Designing a minibinder against a bacterial aspartyl protease

The surface this binder covers is made mostly of beta strands, with a short stretch of helix and some loops at its edges. It offers aromatic side chains to pack against, exposed backbone for hydrogen bonds, and several lysines and arginines. It belongs to an aspartyl protease from unclassified Deltaproteobacteria, and the sequence shown may be just one domain of that protein.

Target sequence: MADHPYRLDGELIIISVKLRGKLGSYNGKFVLDTGSSAIIIDHEIASDLGYSAKDGIGFSTVRSAVGKEKGYRLQIESIESLGQKTGSIEVRCHDLKEQGVEGLIGMSFLKQFKWCVDPEKQIISVK

Starting binder, 63 residues: MDLFEELGGDPEEYYAVVMSIWMALGDDDEDDDIVDPELRKLYEKHKDEFEQFIEEMEKFADD

Modelled complex:
């Protein structure tokens, strides 16, 4: 029903995201990534929202070429993107500096609604 | 004496210490990455316990 423009960074689809935590909100640009099961954010964003690893609800790892990278799972107050808002949602916090992105929006968010990509118009249509 | 007992049997302190070590070890288990000298002493003193815990948690962490 609604169309949302996106940008490309190389082949990566970049969408606008608003996160809310205990110290306020963060407006970011995240990679839409259907290959990720989770919402992953840079740990500095979690810090800006008022959290640290000790506020986490569990442990998280991601695999890289050099081994398993360690992070933590965190429950934040809400995430909003593509006209959809989900409260009380779990994210994984990792150091994303080498990846050069602020975060990734994975299937835990994307599975909650119907969406499609129109690469010709560079939009995501949400129904 | 295990780590939990050394921390006074305090579950919150235990979690905080373990999570701090977990984050400091990064993408491999190099203890030289632990900058806080008191945290590094705890890691070195209880290294076998930490390594076993980390191995067990890596089985769960991405499930």
């Amino acid at each position: 029903m609604a169309d949302h423009p996106y940008r490309l960074d190389g082949e990566l689809i970049i969408i606008s995201v608003k996160l809310r935590g205990k110290l306020g909100s963060y407006n970011g640009k995240f990679v839409l990534d259907t290959g990720s099961s989770a919402i992953i954010i840079d740990h500095e964003i979690a810090s800006d929202l008022g959290y640290s690893a000790k506020d986490g609800i569990g442990f998280s790892t991601v695999r890289s070429a050099v081994g398993k990278e360690k992070g933590y799972r965190l429950q934040i107050e809400s995430i909003e993107s593509l006209g959809q808002k989900t409260g009380s949602i779990e994210v994984r916090c990792h150091d994303l500096k080498e990846q050069g992105v602020e975060g990734l929006i994975g299937m835990s968010f994307l599975k909650q609604f119907k969406w499609c990509v129109d690469p010709e118009k560079q939009i995501i249509s949400v129904k | 004496m295990d780590l939990f007992e050394e921390l006074g049997g305090d579950p919150e302190e235990y979690y905080a210490v373990v999570m701090s070590i977990w984050m400091a070890l990064g993408d491999d288990d190099e203890d030289d990455d632990i900058v806080d000298p008191e945290l590094r002493k705890l890691y070195e003193k209880h290294k076998d316990e930490f390594e076993q815990f980390i191995e067990e948690m890596e089985k769960f962490a991405d499930d």

All structures and outcomes here are computed, and no statement about binding rests on an experiment.

At the start, the binder's second helix sets Tyr15, Val18, Met19 and Trp22 against the target's Phe59, which the binder's Phe53 also reaches from the third helix. The loop after the second helix meets the target's Glu69 and Lys70, and the binder's tail lies by the target's Thr61 and Arg92. Each mutant is built on the best design so far and compared with it. All replacements are in the binder.

Q: What happens with Ile54→Tyr + Ala61→Gly?

A: The mutant ranks worse and is set aside. The binder's Ile54, in the third helix, only grazed the target's Lys70, while Ala61 in the tail rested on the target's Thr61. The mutant cannot be placed on the target with confidence, so its contacts are unknown. Glycine removes a methyl group and may loosen the tail, and tyrosine adds bulk, but their effects cannot be separated.

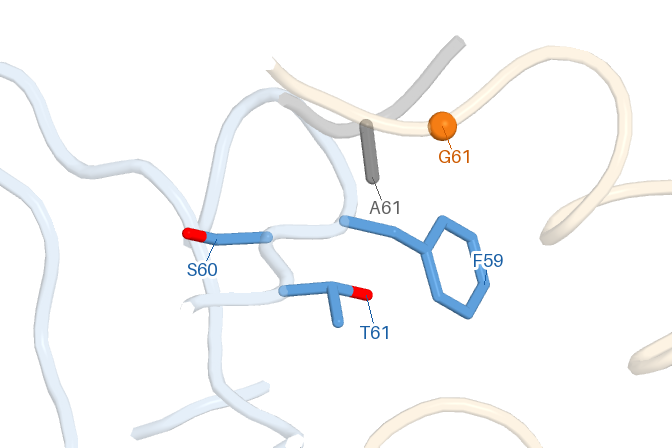
Ala61→Gly near the target's Phe59, Ser60 and Thr61, with the old side chain gray, the new one orange and target residues blue. Throughout, dashed lines are the polar contacts of just the one model drawn; the discussion ignores those that don't recur across predictions.

Q: How does Tyr15→Arg + Trp22→Tyr fare?

A: It is predicted to weaken binding and is dropped. The binder's Tyr15 lay against the target's Lys54 and Phe59 and hydrogen-bonded to the backbone of Gly56. The binder's Trp22 covered the target's Phe59, Thr61 and Lys70 and bonded to the backbone of Gly71. No reliable binding position emerges for the mutant. Losing one ring and shrinking the other plausibly leaves the target's Phe59 poorly covered.

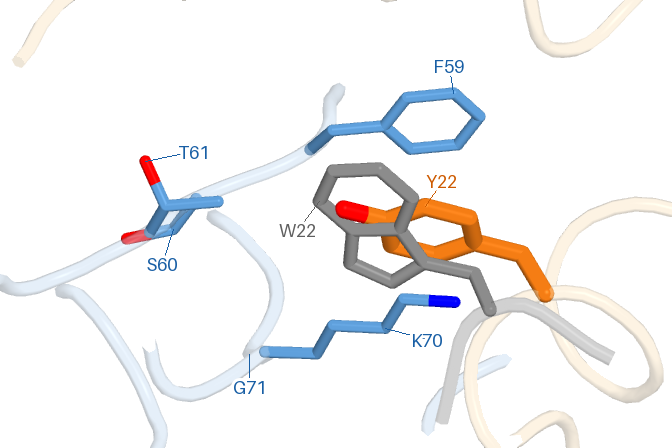
Trp22→Tyr beside the target's Phe59, Thr61, Lys70 and Gly71.

Q: What does Met57→Gln do in the third helix?

A: This mutant ranks better and becomes the best design so far. The methionine hardly reached the target's Phe59, whereas the glutamine packs against it. Glutamine can lay its methylene groups on a ring while keeping its amide in water, which may suit this position. The gain comes even though the binder's Glu58 loses its salt bridge to the target's Lys70.

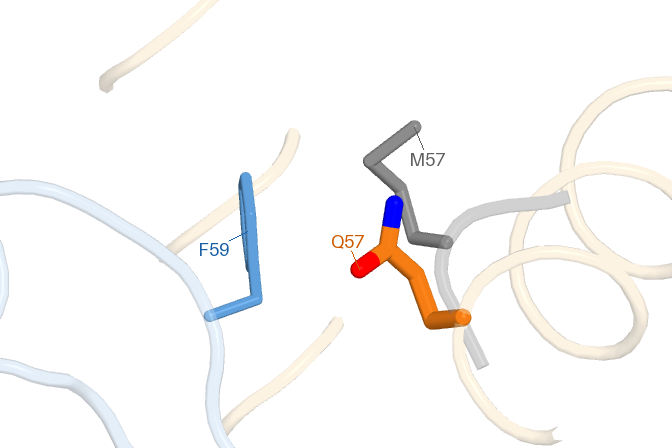
Met57→Gln next to the target's Phe59.

Q: What follows from Tyr15→Lys + Val18→Leu?

A: The pair underperforms in silico and is not kept. Both original residues packed on the target's Phe59, and the mutant's placement is uncertain. Lysine lacks tyrosine's flat face and would bring positive charge near the target's Lys54, while leucine may need more room than valine. Either could be responsible.

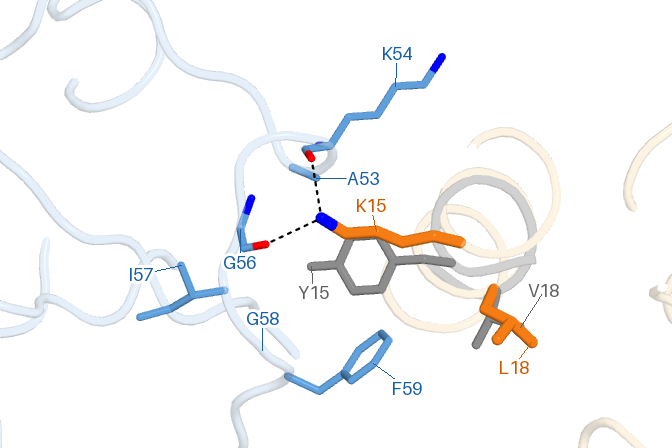
Tyr15→Lys + Val18→Leu by the target's Lys54, Gly56 and Phe59.

Q: How does Tyr15→Leu + Asp63→Val compare?

A: It is expected to be a weaker binder and is discarded, with no dependable model of its contacts. Leucine cannot make the hydrogen bond of a tyrosine hydroxyl. At the binder's C-terminus, Asp63 had a hydrogen bond to the target's Ser37 and a salt bridge to Arg92, and a valine side chain can supply neither. Both replacements remove polar groups, so the cause remains open.

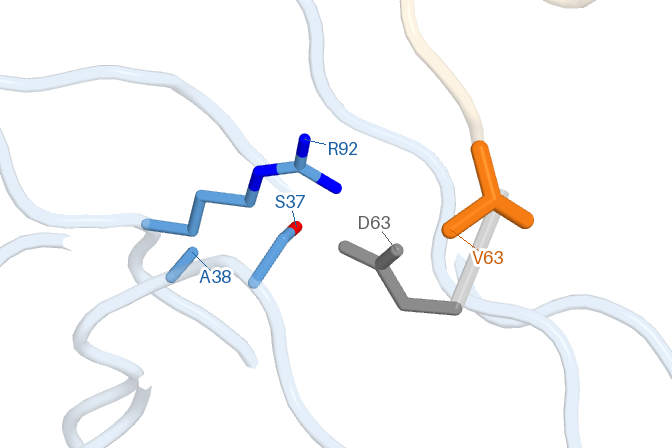
Asp63→Val, laid onto the earlier design's pose, near the target's Ser37, Ala38 and Arg92.

Q: What is the effect of Tyr15→Ala + Val18→Ala?

A: The change is computed to be highly unfavorable and is not adopted. The binder no longer settles convincingly on the target. Two methyl groups replace the side chains that packed on the target's Phe59, and the tyrosine's bond to the target's backbone goes too. This suggests that the pair supplies important packing, without revealing each residue's share.

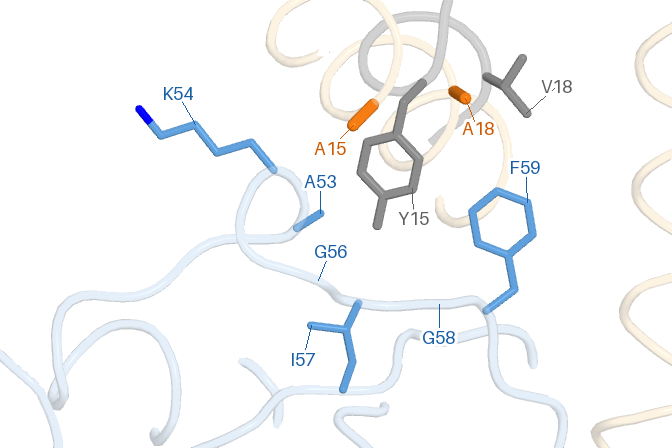
Tyr15→Ala + Val18→Ala facing the target's Lys54, Gly56 and Phe59.

Q: What comes of Phe60→His + Asp63→Asn?

A: The mutant outperforms the best design so far in silico and replaces it. Neither residue at binder position 60 touches the target consistently. Asn63 gives up the aspartate's bonds and only brushes the target's Gly35, Ser36 and Arg63. Elsewhere, the binder's Asp62 gains a backbone-to-backbone hydrogen bond with the target's Thr61. The binder's Tyr15 gains packing on the target's Gly56 and a bond to the backbone of Gly58. The benefit may lie in this resettling, and neither replacement can claim it alone.

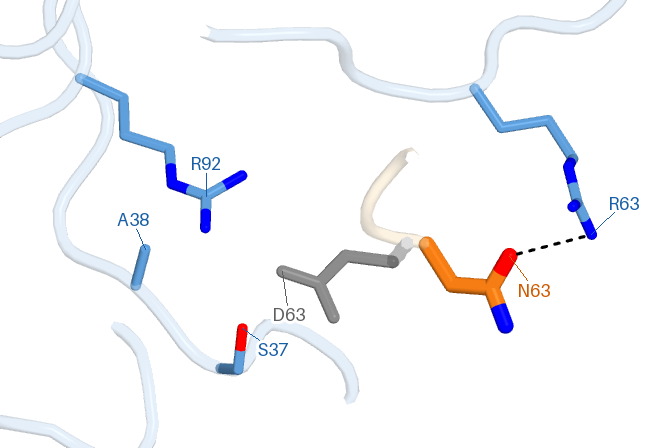
Asp63→Asn near the target's Ser37, Ala38, Arg63 and Arg92.

Q: What about Gly26→Gln, in the loop after the second helix?

A: It ranks far worse, so the glycine stays. The backbone of the binder's Gly26 hydrogen-bonded to the target's Lys70, and the mutant has no trustworthy placement. Glycine can adopt backbone angles that strain other residues, and it often ends a helix this way. Glutamine probably distorts the turn or crowds the target, and with only one replacement, the loss belongs to this position.

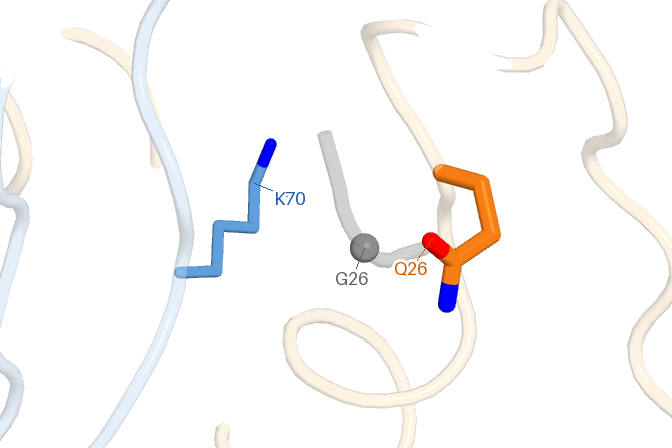
Gly26→Gln, laid onto the earlier design's pose, beside the target's Lys70.

Q: What does Ser20→Trp bring to the second helix?

A: Binding is predicted to weaken, and the serine is retained. It made only glancing contact with the target's Lys54, and the tryptophan finds no lasting partner on the target. The large ring seems to add exposed hydrophobic surface for no return, though the contacts do not fully explain the loss.

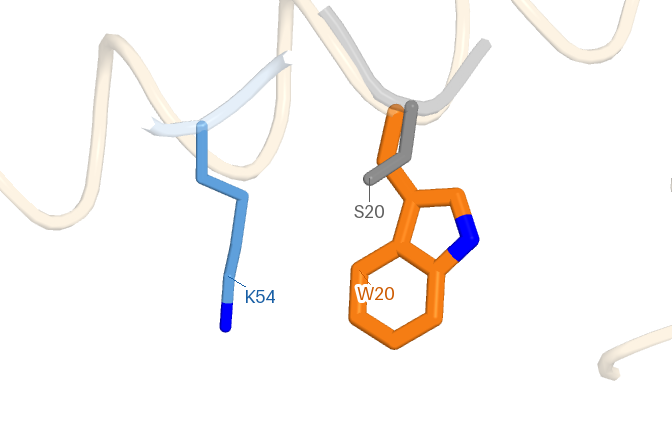
Ser20→Trp near the target's Lys54.

Q: How does Ala16→Val + Met19→Leu turn out?

A: This is expected to be a stronger binder, and both replacements are carried forward. Val16 packs on the target's Lys54, as alanine did, and Leu19 keeps methionine's contacts with the target's Ala53, Phe59 and Tyr72. The binder's Tyr15 now bonds to the target's backbone at Ala53 instead of Gly56 and Gly58, and packs on Gly58. The binder's Trp22 loses its bond to the target's Gly71, while its backbone gains one to Lys70. The branched side chains may seat the helix more snugly, but they are tested only together.

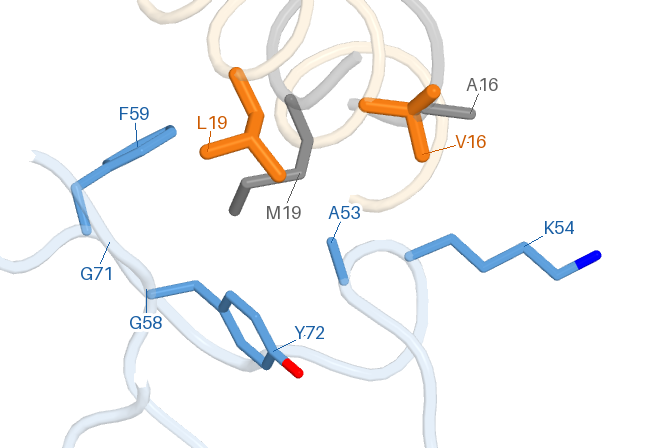
Ala16→Val + Met19→Leu against the target's Ala53, Lys54, Phe59 and Tyr72.

Q: What results from Val18→Trp + Asn63→Glu?

A: The mutant underperforms badly in silico and is left behind. Val18 packed on the target's Phe59, while Asn63 barely met the target's Gly35 and Arg63. The new contacts are too uncertain to read. Tryptophan may overfill the space beside the target's ring, although the longer, charged terminal residue could also contribute.

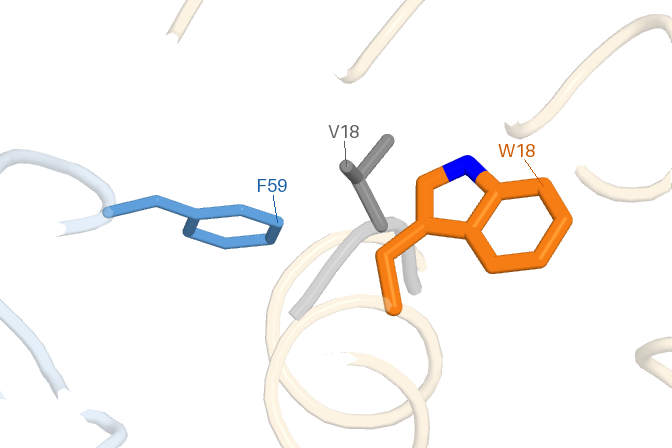
Val18→Trp beside the target's Phe59.

Q: What happens with Glu12→Gln + Asp33→Asn?

A: The pair is computed to be favorable and joins the best design so far. The binder's Glu12 had no regular partner on the target, but Gln12 hydrogen-bonds to the backbone of the target's Lys54. An amide can donate a hydrogen bond, which a charged carboxylate cannot. Loop position 33 of the binder makes no consistent contact either way. The new bond is a plausible explanation, but both replacements also reduce the binder's negative charge.

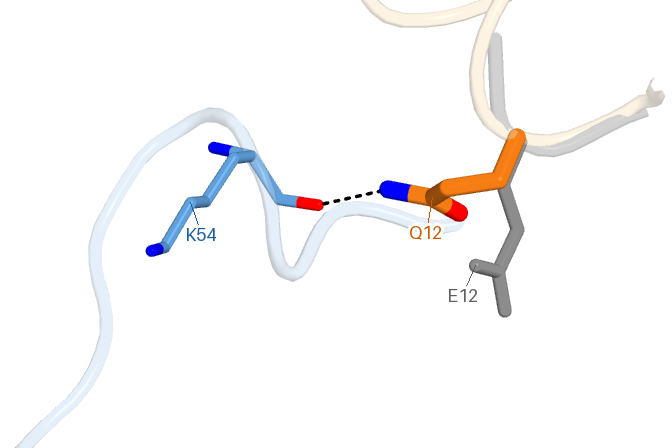
Glu12→Gln next to the target's Lys54.

Q: How does Met23→Ile + Asp62→Ile perform?

A: It is predicted to strengthen binding, and both isoleucines are kept. Ile23 packs on the target's Lys70, as the methionine did. In the tail, Ile62 gives up aspartate's hydrogen bond to the target's Ser37 and packs on Ile40, Val62 and Arg92, while retaining backbone bonds to the target's Thr61 and Arg63. Isoleucine favors an extended backbone and suits this nonpolar patch, so it may anchor the tail, though Ile23 could share the credit.

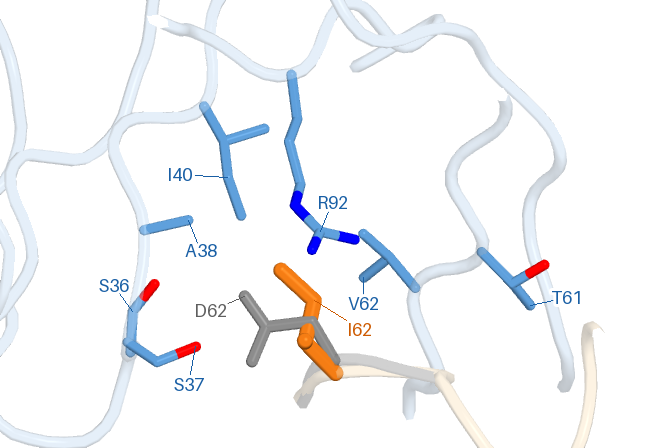
Asp62→Ile among the target's Ser37, Ile40, Thr61, Val62 and Arg92.

Q: What is the effect of Tyr15→Leu + Leu19→Tyr?

A: The swap ranks far worse and is rejected. The binder's Tyr15 bonded to the backbone of the target's Ala53 and packed along Lys54, Gly56, Gly58 and Phe59, whereas Leu15 meets only Ile57 and Phe59. Tyr19 keeps leucine's contacts with the target's Ala53 and Phe59 and extends to Gly71 and Tyr72. That added reach apparently cannot make up for the lost ring at position 15, and the bulkier Tyr19 may itself fit poorly.

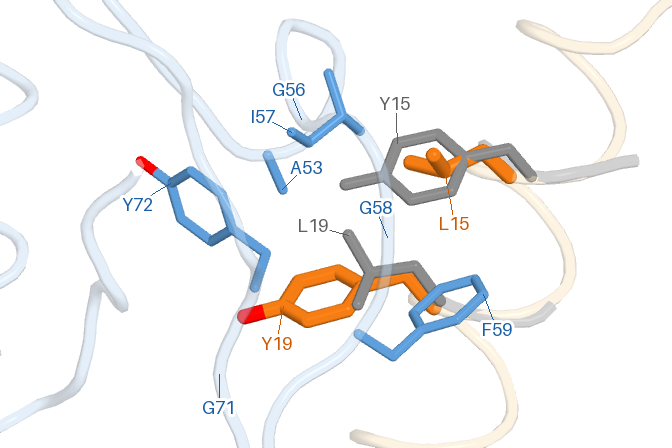
Tyr15→Leu + Leu19→Tyr by the target's Ala53, Ile57, Phe59 and Tyr72.

Q: What does Glu51→Arg do in the third helix?

A: The ranking is essentially unchanged, and the glutamate stays. Neither side chain engages the target consistently, which probably explains why reversing the charge matters so little.

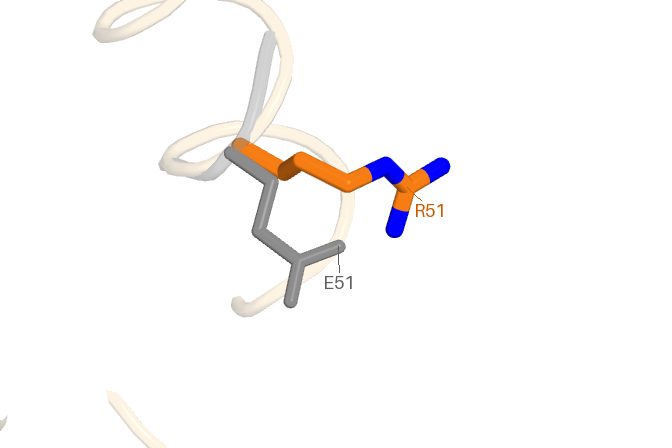
Glu51→Arg, with no target residue close enough to be drawn.

Q: And Met1→Gln, at the binder's N-terminus?

A: It is computed to be about neutral and is not carried forward. Neither residue has a steady hold on the target, so the interface seems indifferent to the change.

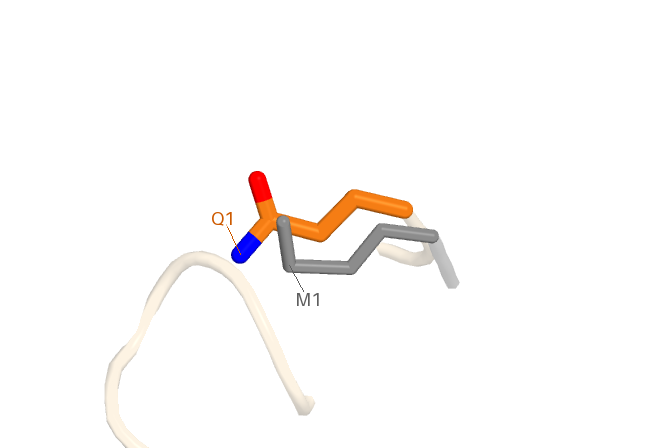
Met1→Gln, with no target residue near enough to show.

The best design overall combines Glu12→Gln + Ala16→Val + Met19→Leu + Met23→Ile + Asp33→Asn + Met57→Gln + Phe60→His + Asp62→Ile + Asp63→Asn. It ranks far better than the start, and its interface is predicted with confidence.

Final sequence: MDLFEELGGDPQEYYVVVLSIWIALGDDDEDDNIVDPELRKLYEKHKDEFEQFIEEQEKHAIN

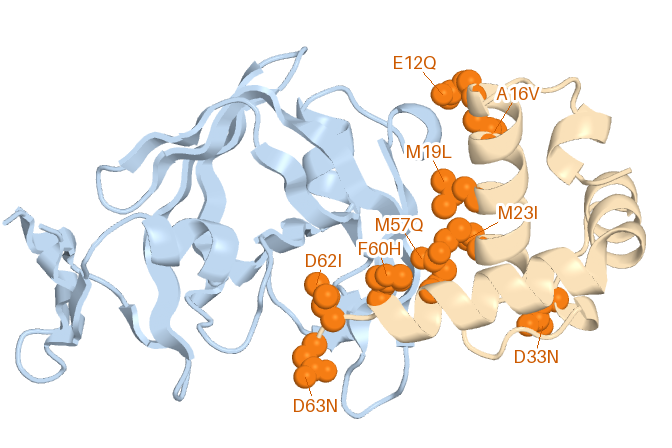
The whole final complex, with the target pale blue, the binder pale orange and the side chains that differ from the start as orange spheres.

The predictions favor a binder that surrounds the target's Phe59 with aromatic rings at positions 15, 22 and 53 and moderately sized aliphatic side chains at 18 and 19. Tyrosine suits position 15, where it both packs and bonds to the target's backbone. Every mutant replacing Tyr15 or Val18 ranks worse, although each carries a second replacement. Glutamine at binder position 57 helps on its own, though its contact with the target's Phe59 is not a steady feature of the final model.

Around this core, the favored design meets the target's Lys54 with a hydrogen-bond donor at position 12 and a valine at 16. It meets the target's Lys70 with Trp22, Ile23 and the backbone of Gly26. Acidic side chains at binder positions 29 and 58 form salt bridges with the target's Lys68 and, respectively, Lys70 and Arg63, while the binder's Asp27 remains close to the like charge of the target's Glu69. The tail rests Ala61 on the target's Thr61, pairs its backbone with that strand, and places a branched hydrophobic side chain at 62 against the target's Ile40, Val62 and Arg92.

The predictions argue against replacing the binder's Gly26, stripping or overfilling the packing around the target's Phe59, and adding a bulky ring at binder position 20. They show little to gain from the changes tried away from the interface at positions 1 and 51.